Antibody side chains against a helix-turn-helix regulator

The target was a helix-turn-helix transcriptional regulator from the Terrabacteria group, possibly a single domain of the full protein.

Target sequence: MKTRIRELRRFYGYNQTELARSIGKTMQAVSKYELDQVEPNIATLIKMANLFNVTIDYLVKRSDYINVNSTK

Starting antibody Fv: VH: QVQLVQSGAEVKKPGASVKVSCKGSGYDFSKFIIHWVRQAPGQRLEWIGEIKSWSGSAKYNQKFKGRVTLTVDISASTAYMELSSLRSEDTAVYYCARRTGFELFKIWGQGTLVTVSS VL: DVVMTQSPLSLPVTPGEPASISCRSSQSLLNELGVYLLNWYLQKPGQSPQLLIYGASNRASGVPDRFSGSGSGTDFTLKISRVEAEDVGVYYCMQYLESPFTFGQGTKVEIK

Backbone model:
């Protein structure tokens, strides 16, 4: 899996429709992101990262650190 | 600045009901889940339940089943907790808190003291 | 319900000295993200709880780096490298893997 979108969505207690509403997308688009069928554009990744309060790197599995400011 | 501001202290008799309000400001109220937590004097914190602000869908700690109702008024950016059939054991400070990502719970209301006495 | 057990329940400290608080859960707190869903809070006298540590080991924003969290599985520890006078209060662990969310008994940290 290339992203943590599904896991983060479930962790925050959102269904796919609720996430889609929060980021200005359809539920079908969110489903495709989670199945790695469509890559979100950068603007959509920023919206999700802000909603989940994580870095884009964490969201797309480039980092295991949830937030850069939490490391010392 | 993100805030949760709760209604003032209440004194109630056993058997009555209380409704505590929690007004959110400085953020989009409709995008977050509000939790309710209480603390009786000298006791640990106790989770009551949560409510999705956008739908009114709620989950409850089974300990309070049948006595607690959580509601929201989206247009007022306000969540409510109503506790019925009050007992002296329900004397506690009641908090609302917002889920903020992994930083759950970073944002808390100031607390509402509910005193149940004869 | 997941049972959370803290020790010690009372912790008198001298300012400048380290402090360590233990929290044990009745089951593993590991979620599908590989994160232990265990948070630490400080409740100062007369105040709402404040978040210190989330996900067992991550400092919340604005929390001094003298606070650190560690642990895995069912055993978790909060450490204060040098206790300051402002650190007095009751410390709670909380699990949020399963509903209902549950707290430990609290550890009262006070200056001796």
């Amino acid at each position: 899996m290339k992203t943590r979108i599904r896991e983060l969505r479930r962790f925050y207690g959102y269904n796919q429709t609720e996430l889609a509403r929060s980021i200005g997308k359809t539920m079908q688009a969110v489903s495709k992101y989670e199945l790695d069928q469509v890559e979100p554009n950068i603007a959509t990744l920023i919206k999700m990262a802000n909603l989940f309060n994580v870095t884009i790197d964490y969201l797309v599995k480039r980092s295991d650190y949830i937030n850069v400011n939490s490391t010392k | 600045q993100v805030q949760l501001v709760q209604s003032g202290a209440e004194v109630k008799k056993p058997g009555a009901s209380v409704k505590v309000s929690c007004k959110g400001s400085g953020y989009d109220f409709s995008k977050f889940i509000i939790h309710w937590v209480r603390q009786a004097p000298g006791q640990r914190l106790e989770w009551i339940g949560e409510i999705k602000s956008w739908s009114g869908s709620a989950k409850y700690n089974q300990k309070f089943k049948g006595r607690v109702t959580l509601t929201v008024d989206i247009s007022a950016s306000t969540a409510y907790m109503e506790l019925s059939s009050l007992r002296s054991e329900d004397t506690a400070v009641y908090y609302c808190a917002r889920r903020t990502g992994f930083e759950l719970f970073k944002i808390w209301g100031q607390g509402t003291l509910v005193t149940v006495s004869s | 319900d997941v049972v959370m057990t803290q020790s010690p329940l009372s912790l008198p400290v001298t300012p400048g000295e380290p402090a360590s608080i233990s929290c044990r859960s009745s089951q593993s707190l590991l979620n599908e993200l590989g994160v232990y869903l265990l948070n630490w809070y400080l409740q100062k006298p007369g105040q709402s709880p404040q978040l210190l540590i989330y996900g067992a080991s991550n400092r919340a924003s604005g929390v001094p780096d003298r606070f650190s969290g560690s642990g895995s599985g069912t055993d978790f520890t909060l450490k204060i490298s040098r206790v300051e006078a402002e650190d007095v209060g009751v410390y709670y662990c909380m699990q949020y893997l399963e509903s209902p969310f549950t707290f430990g008994q609290g550890t009262k940290v006070e200056i001796k």

The site included a hydrophobic patch (Leu8, Phe11, Tyr12, Ile66) with charged neighbours (Arg4, Glu7, Arg10), a stretch from Gly13 to Ser22, and loops around Asn53 and Ser70. Target residues carry no prefix, while H: and L: mark the antibody's heavy and light chains, each numbered sequentially. All structures and outcomes here were computed rather than measured, and real binding may differ. Each design was built on the best so far, called the reference, and compared with it.

The first design combined H:Trp54Phe and H:Arg99Met. The tryptophan had lain against Tyr14 and Glu18, hydrogen bonding to the latter, and the arginine had bonded to the Phe11 backbone. Predicted affinity increased, and this became the reference. Both hydrogen bonds were gone, but H:Phe54 kept the packing and H:Met99 settled against Phe11 and Tyr12. A flexible, nonpolar side chain may have suited those rings better than a charge, which is costly to remove from water.

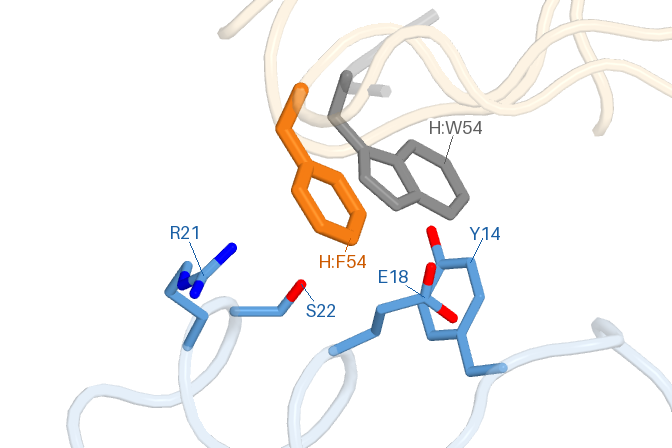
H:Trp54Phe near Tyr14 and Glu18, with the old side chain gray, the new one orange and target residues blue. Here and below, any dashes link polar atoms that lie close in one sampled model; the discussion ignores those that don't recur across predictions.

Next came H:Ser55Arg and L:Glu32Arg. The serine had grazed Glu18, while the glutamate had touched Glu7 and formed a salt bridge with Arg10. Predicted affinity decreased sharply. In a shifted pose, H:Arg55 bonded to the Gly13 backbone and paired with Glu18, but H:Lys52 lost its own bridge to Glu18, and L:Arg32 made no lasting contact. The new bridge probably just replaced an old one, while the charge reversal may have repelled Arg10.

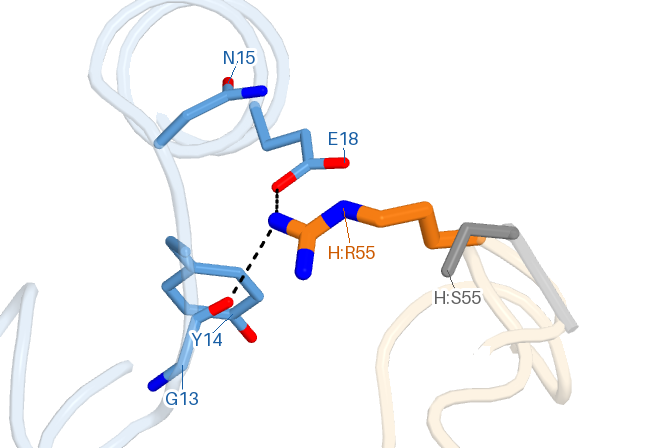
H:Ser55Arg near Gly13 and Glu18, with the old binder laid onto the new pose.

H:Phe54Arg and L:Ser61His replaced the ring on Tyr14 and Glu18 and a serine that brushed Ser70. The result was a decrease in predicted affinity. H:Arg54 only skimmed Ser22, L:His61 found no steady partner, and H:Lys31 lost its backbone bond to Tyr14. Despite the nearby Glu18, this spot seemed to favor ring packing over another positive charge.

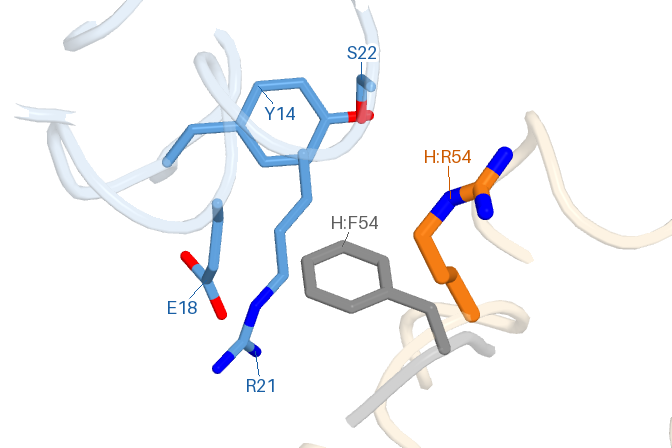
H:Phe54Arg with Tyr14, Glu18, Arg21 and Ser22.

Another design joined H:Phe32Val, H:Gly101Glu and H:Phe102Met. H:Phe32 had lightly touched Tyr14, the glycine backbone had bonded to Tyr12, and H:Phe102 had nestled among Leu8, Phe11 and Ile66. Predicted affinity decreased greatly. The antibody could not be placed reliably, so its new contacts were unknown. Removing a ring from the hydrophobic patch and adding a charge beside it were both plausible causes.

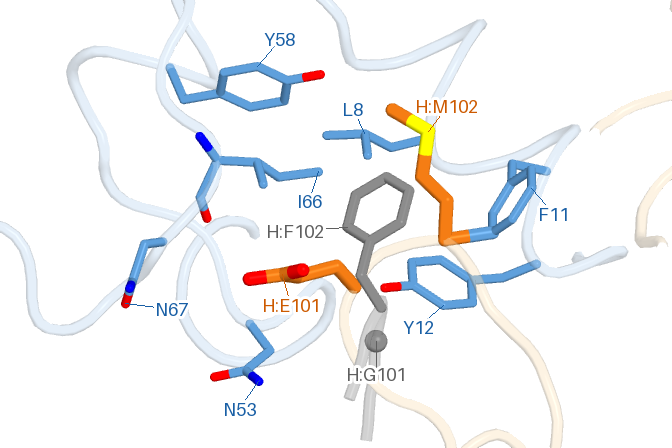
H:Phe102Met and H:Gly101Glu near Leu8, Phe11, Tyr12 and Ile66.

H:Gly101Pro, H:Ile107Asn and L:Tyr54Met altered the glycine bonded to Tyr12, an isoleucine just reaching Thr71, and a framework tyrosine resting on Val68. A large decrease in predicted affinity followed, again with an uncertain pose. Proline restricts the backbone and lacks an amide hydrogen, so it may have distorted the CDR-H3 loop, though the other swaps could have contributed.

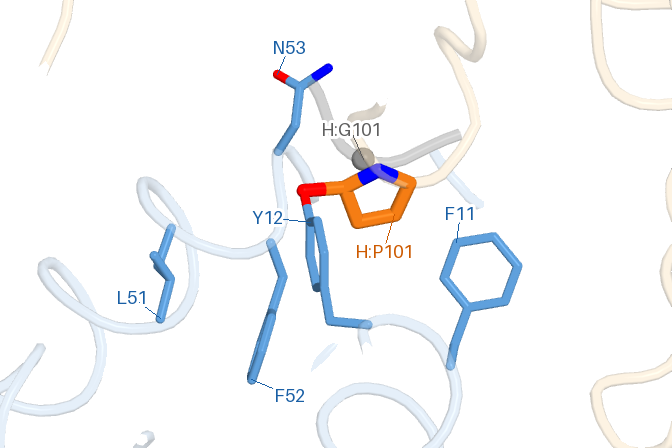
H:Gly101Pro beside Phe11, Tyr12 and Asn53.

In CDR-H1, H:Lys31Leu was paired with H:Phe32Tyr. The lysine had bonded through its backbone to Tyr14 and through its side chain to the Ser22 backbone, and the phenylalanine had grazed Tyr14. Predicted affinity increased, and both swaps entered the reference. H:Leu31 kept the Tyr14 bond and leaned on Ser22, while H:Tyr32 brushed Tyr12, Tyr14, Asn50 and Leu51. This broader fit may have outweighed the loss of the bond from H:Gly101 to Tyr12.

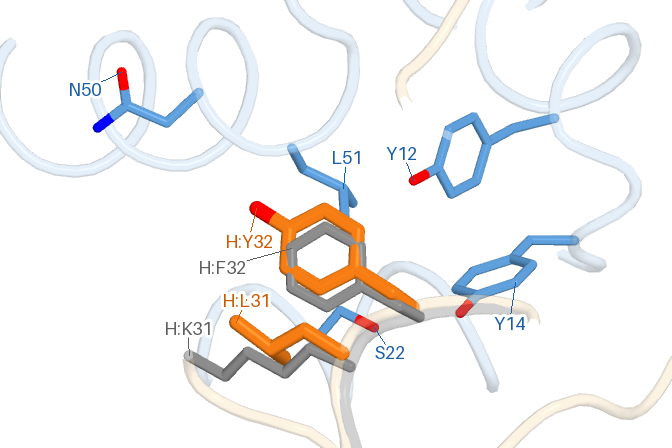
H:Lys31Leu and H:Phe32Tyr with Tyr12, Tyr14, Ser22, Asn50 and Leu51.

H:Glu103Leu and L:Glu32Gln neutralized two acids, the first hydrogen bonded to Asn53 and the second lying against Glu7 and bridged to Arg10. Here predicted affinity decreased. H:Leu103 met Val68 and Ser70, and other contacts formed at Ser70, but L:Gln32 scarcely reached Arg10 and L:Leu33 left Arg4 and Leu8. Gains along the target's tail apparently did not repay the loss of the salt bridge and its neighbouring packing.

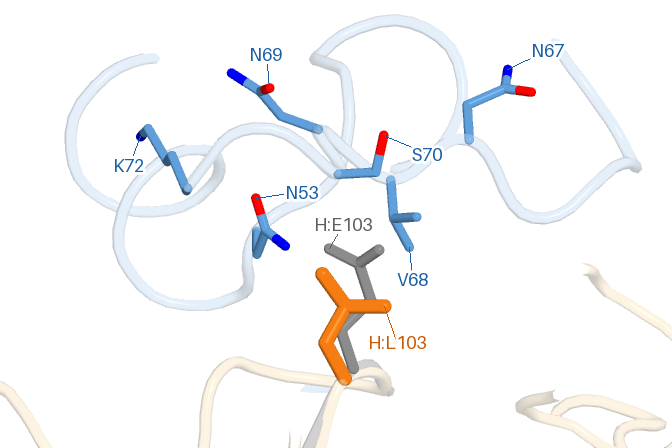
H:Glu103Leu near Asn53, Val68 and Ser70.

The following design carried H:Thr100Asn, H:Glu103Gln and L:Arg59Phe. The threonine had rested on Asn53, the glutamate had bonded to it, and the arginine had lacked a steady partner. With an increase in predicted affinity, this became the reference. H:Asn100 kept the packing and bonded through its backbone to Asn53, which H:Gln103 now only grazed. L:Phe59 lay against Lys72 and made a backbone-to-backbone hydrogen bond with Ser70. The added hold on these loops probably helped, although no swap was tested alone.

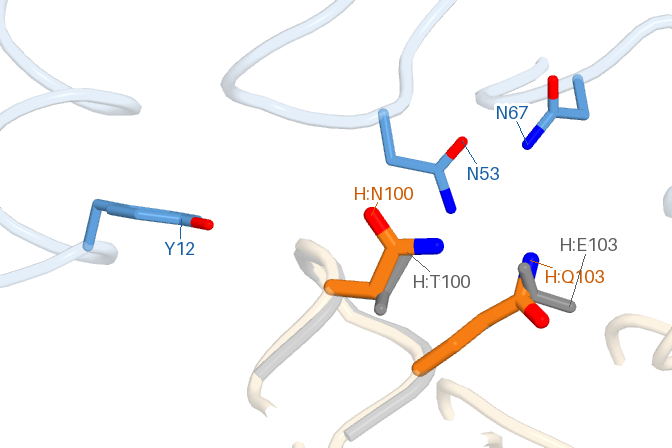
H:Glu103Gln and H:Thr100Asn with Tyr12, Asn53 and Asn67.

H:Leu31Asp, H:Gly101Ser and L:Asn58Gly changed the leucine at Tyr14 and Ser22, the glycine skimming Phe11, Tyr12, Phe52 and Asn53, and an asparagine bonded to Ser70. Predicted affinity decreased steeply. The pose moved, and H:Ser101 made a backbone bond to Tyr12 and pressed on Asn53. However, H:Asp31 merely brushed Leu51 and L:Gly58 lost hold of the target. New bonds, including some to Lys72, seemingly could not replace the contacts lost at Tyr14 and Ser70.

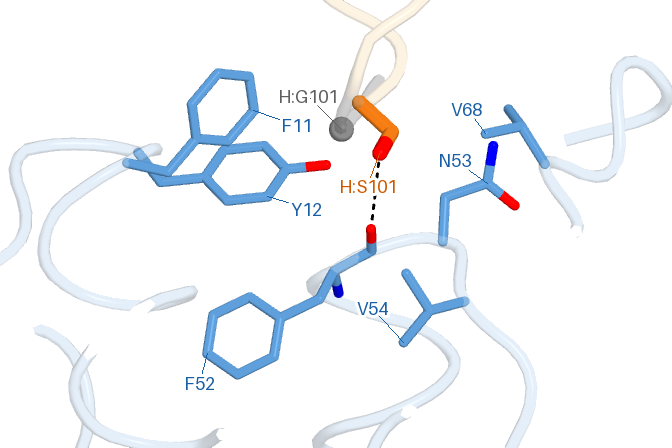
H:Gly101Ser among Phe11, Tyr12, Phe52 and Asn53.

H:Phe54Ala and L:Tyr54His exchanged one ring spanning Tyr14, Glu18 and Arg21 and another resting on Ile66. This pair decreased predicted affinity. The alanine made no stable contact, and the histidine only just reached Ile66 and Val68. Both smaller side chains probably left useful surface uncovered.

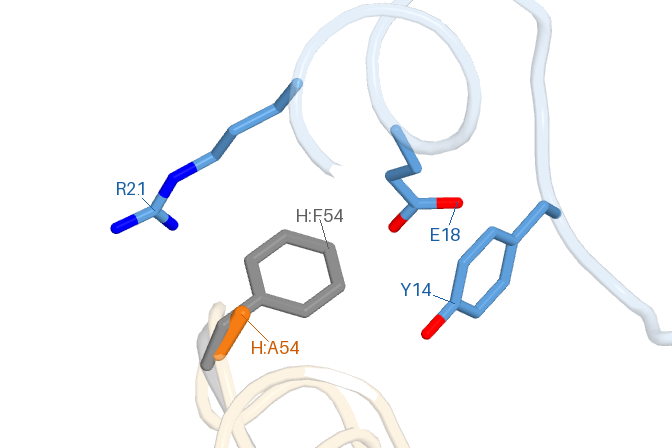
H:Phe54Ala facing Tyr14, Glu18 and Arg21.

H:Phe54Trp, H:Met99Arg and H:Asn100Thr restored starting residues. The phenylalanine had covered Tyr14, Glu18 and Arg21, the methionine Phe11 and Tyr12, and the asparagine Asn53. Predicted affinity decreased. H:Trp54 regained its Glu18 bond and H:Arg99 bonded to Phe11 and Tyr12, while H:Thr100 touched Asn53 without the backbone bond. Elsewhere, H:Ile33 left Tyr14 and L:Leu33 left Arg4 and Leu8. Hydrogen bonds at an interface replace bonds to water, so the new ones may have been worth less than the lost packing.

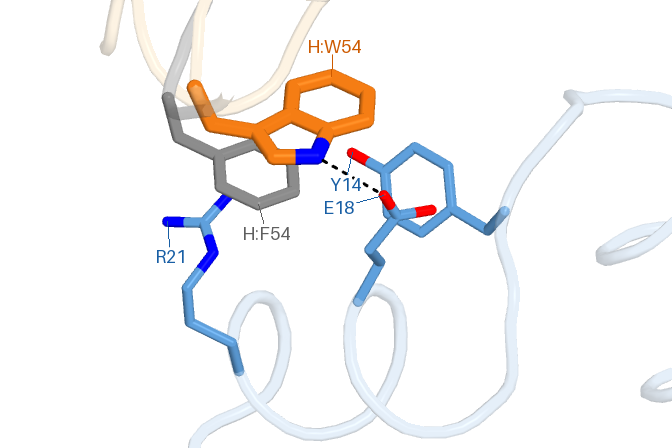
H:Phe54Trp beside Tyr14, Glu18 and Arg21.

H:Ser30Lys, H:Leu104Phe and L:Asn31Tyr enlarged a serine with no regular contact and two residues at the edge of Phe11. The decrease in predicted affinity was large. H:Lys30 stayed unengaged, both new rings met Phe11, and L:Tyr31 bonded to the Glu7 backbone. Meanwhile, L:Glu32 abandoned Glu7 and Arg10 for Arg4, and H:Asn100 lost its packing on Asn53. Crowding was possible, but the contacts did not clearly explain so large a loss.

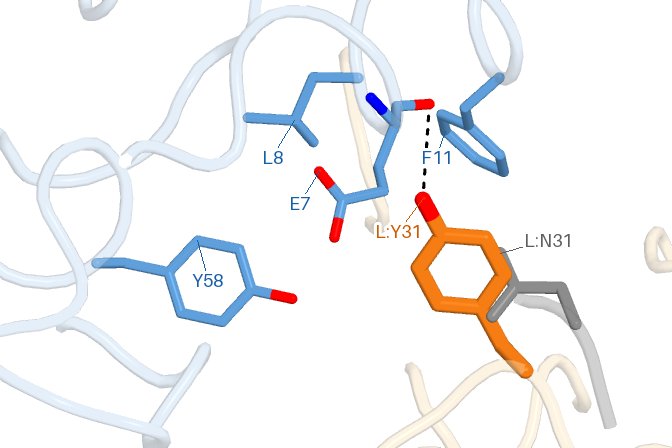
L:Asn31Tyr near Glu7, Leu8, Phe11 and Tyr58.

H:Leu31Val, H:Phe102Gly and L:Val35Leu involved the leucine at Tyr14 and Ser22, the ring among Leu8, Phe11 and Ile66, and a valine against Ile66. Predicted affinity decreased markedly, and no dependable pose emerged. Glycine at H:102 was the likeliest cause, since it removed the whole side chain and could loosen the loop, whereas the other swaps were conservative.

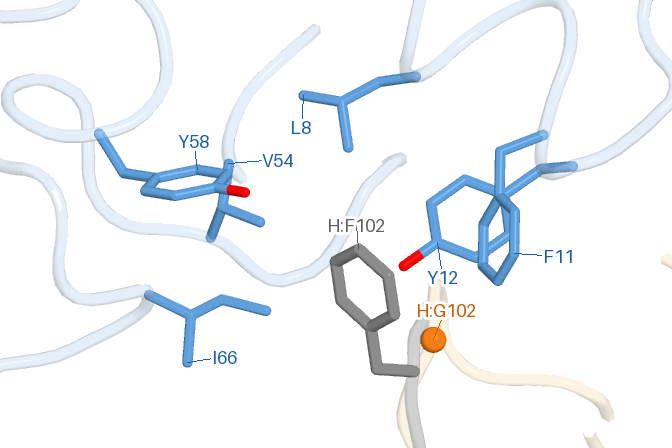
H:Phe102Gly with Leu8, Phe11 and Ile66.

H:Phe102Trp and L:Tyr54Asp replaced that same ring on the hydrophobic patch and the tyrosine on Ile66. There was a sharp decrease in predicted affinity, with no trustworthy placement of the antibody. Tryptophan may have been too bulky, or aspartate too polar for Ile66, and this design could not separate the two.

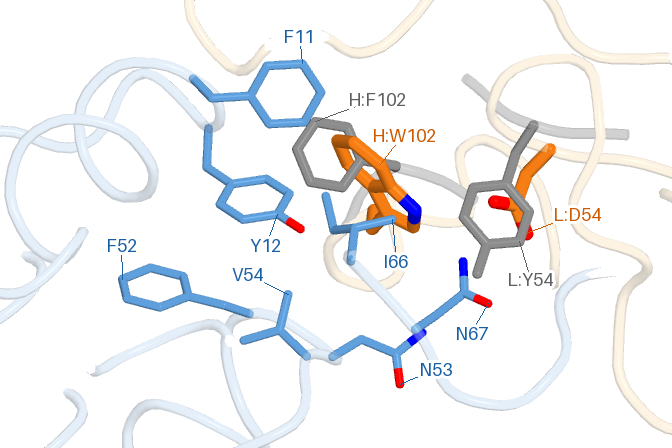
H:Phe102Trp and L:Tyr54Asp near Phe11, Val54 and Ile66.

H:Tyr32Phe, H:Met99Arg and L:Phe59Arg also brought back starting residues. The tyrosine had brushed Tyr12, Tyr14, Asn50 and Leu51, the methionine had lain on Phe11 and Tyr12, and the phenylalanine had held Ser70 and Lys72. Predicted affinity decreased greatly. H:Phe32 no longer reached Asn50 or Leu51, and L:Arg59 made no lasting contact. H:Arg99 kept the packing and bonded to the Phe11 backbone, so burying its charge, along with releasing the tail, was a plausible explanation.

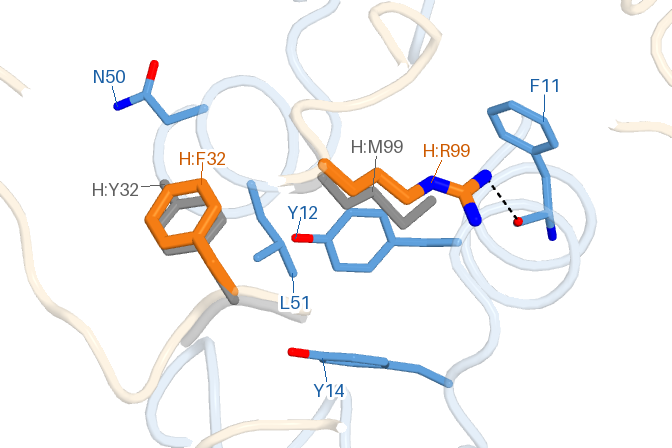
H:Met99Arg and H:Tyr32Phe with Phe11, Tyr12, Tyr14, Asn50 and Leu51.

The best design overall was therefore the reference carrying H:Lys31Leu, H:Phe32Tyr, H:Trp54Phe, H:Arg99Met, H:Thr100Asn, H:Glu103Gln and L:Arg59Phe. Its predicted affinity had increased greatly over the start, and its interface was modelled with confidence.

Final sequences: VH: QVQLVQSGAEVKKPGASVKVSCKGSGYDFSLYIIHWVRQAPGQRLEWIGEIKSFSGSAKYNQKFKGRVTLTVDISASTAYMELSSLRSEDTAVYYCARMNGFQLFKIWGQGTLVTVSS VL: DVVMTQSPLSLPVTPGEPASISCRSSQSLLNELGVYLLNWYLQKPGQSPQLLIYGASNFASGVPDRFSGSGSGTDFTLKISRVEAEDVGVYYCMQYLESPFTFGQGTKVEIK

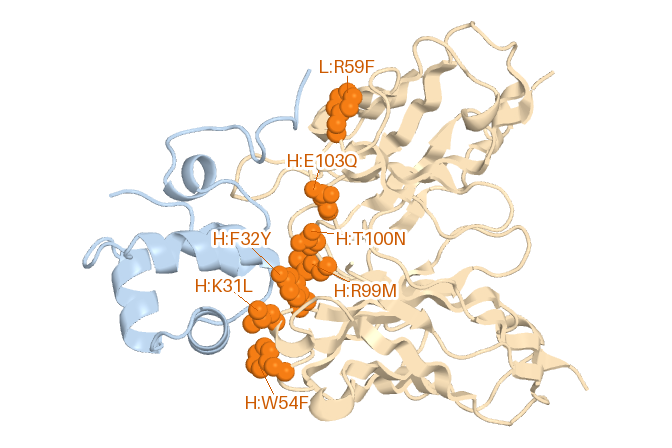
The whole final complex, with the target pale blue, the binder pale orange and side chains that differ from the start as orange spheres.

Because swaps always came in groups, the preferences at single positions remained inferences. On the hydrophobic patch, the predictions favored phenylalanine at H:102, methionine at H:99 and glycine at H:101. L:Leu37 and L:Tyr96 supported them on Phe11, as did L:Val35 and L:Tyr54 on Ile66. Around Tyr14, they favored phenylalanine at H:54, leucine at H:31 and tyrosine at H:32. Charges fitted best where they had partners, L:Glu32 with Arg10 and H:Lys52 with Glu18. The target's loops were held by H:Asn100 at Asn53 and by L:Asn58 and L:Phe59 around Ser70.

The predictions argued against replacing H:Gly101 or H:Phe102, shrinking the ring at position 54 of either chain, removing the acid at L:32, or adding charge or bulk around Phe11. On the whole, they favored well-fitted nonpolar packing with the existing salt bridges intact over extra hydrogen bonds.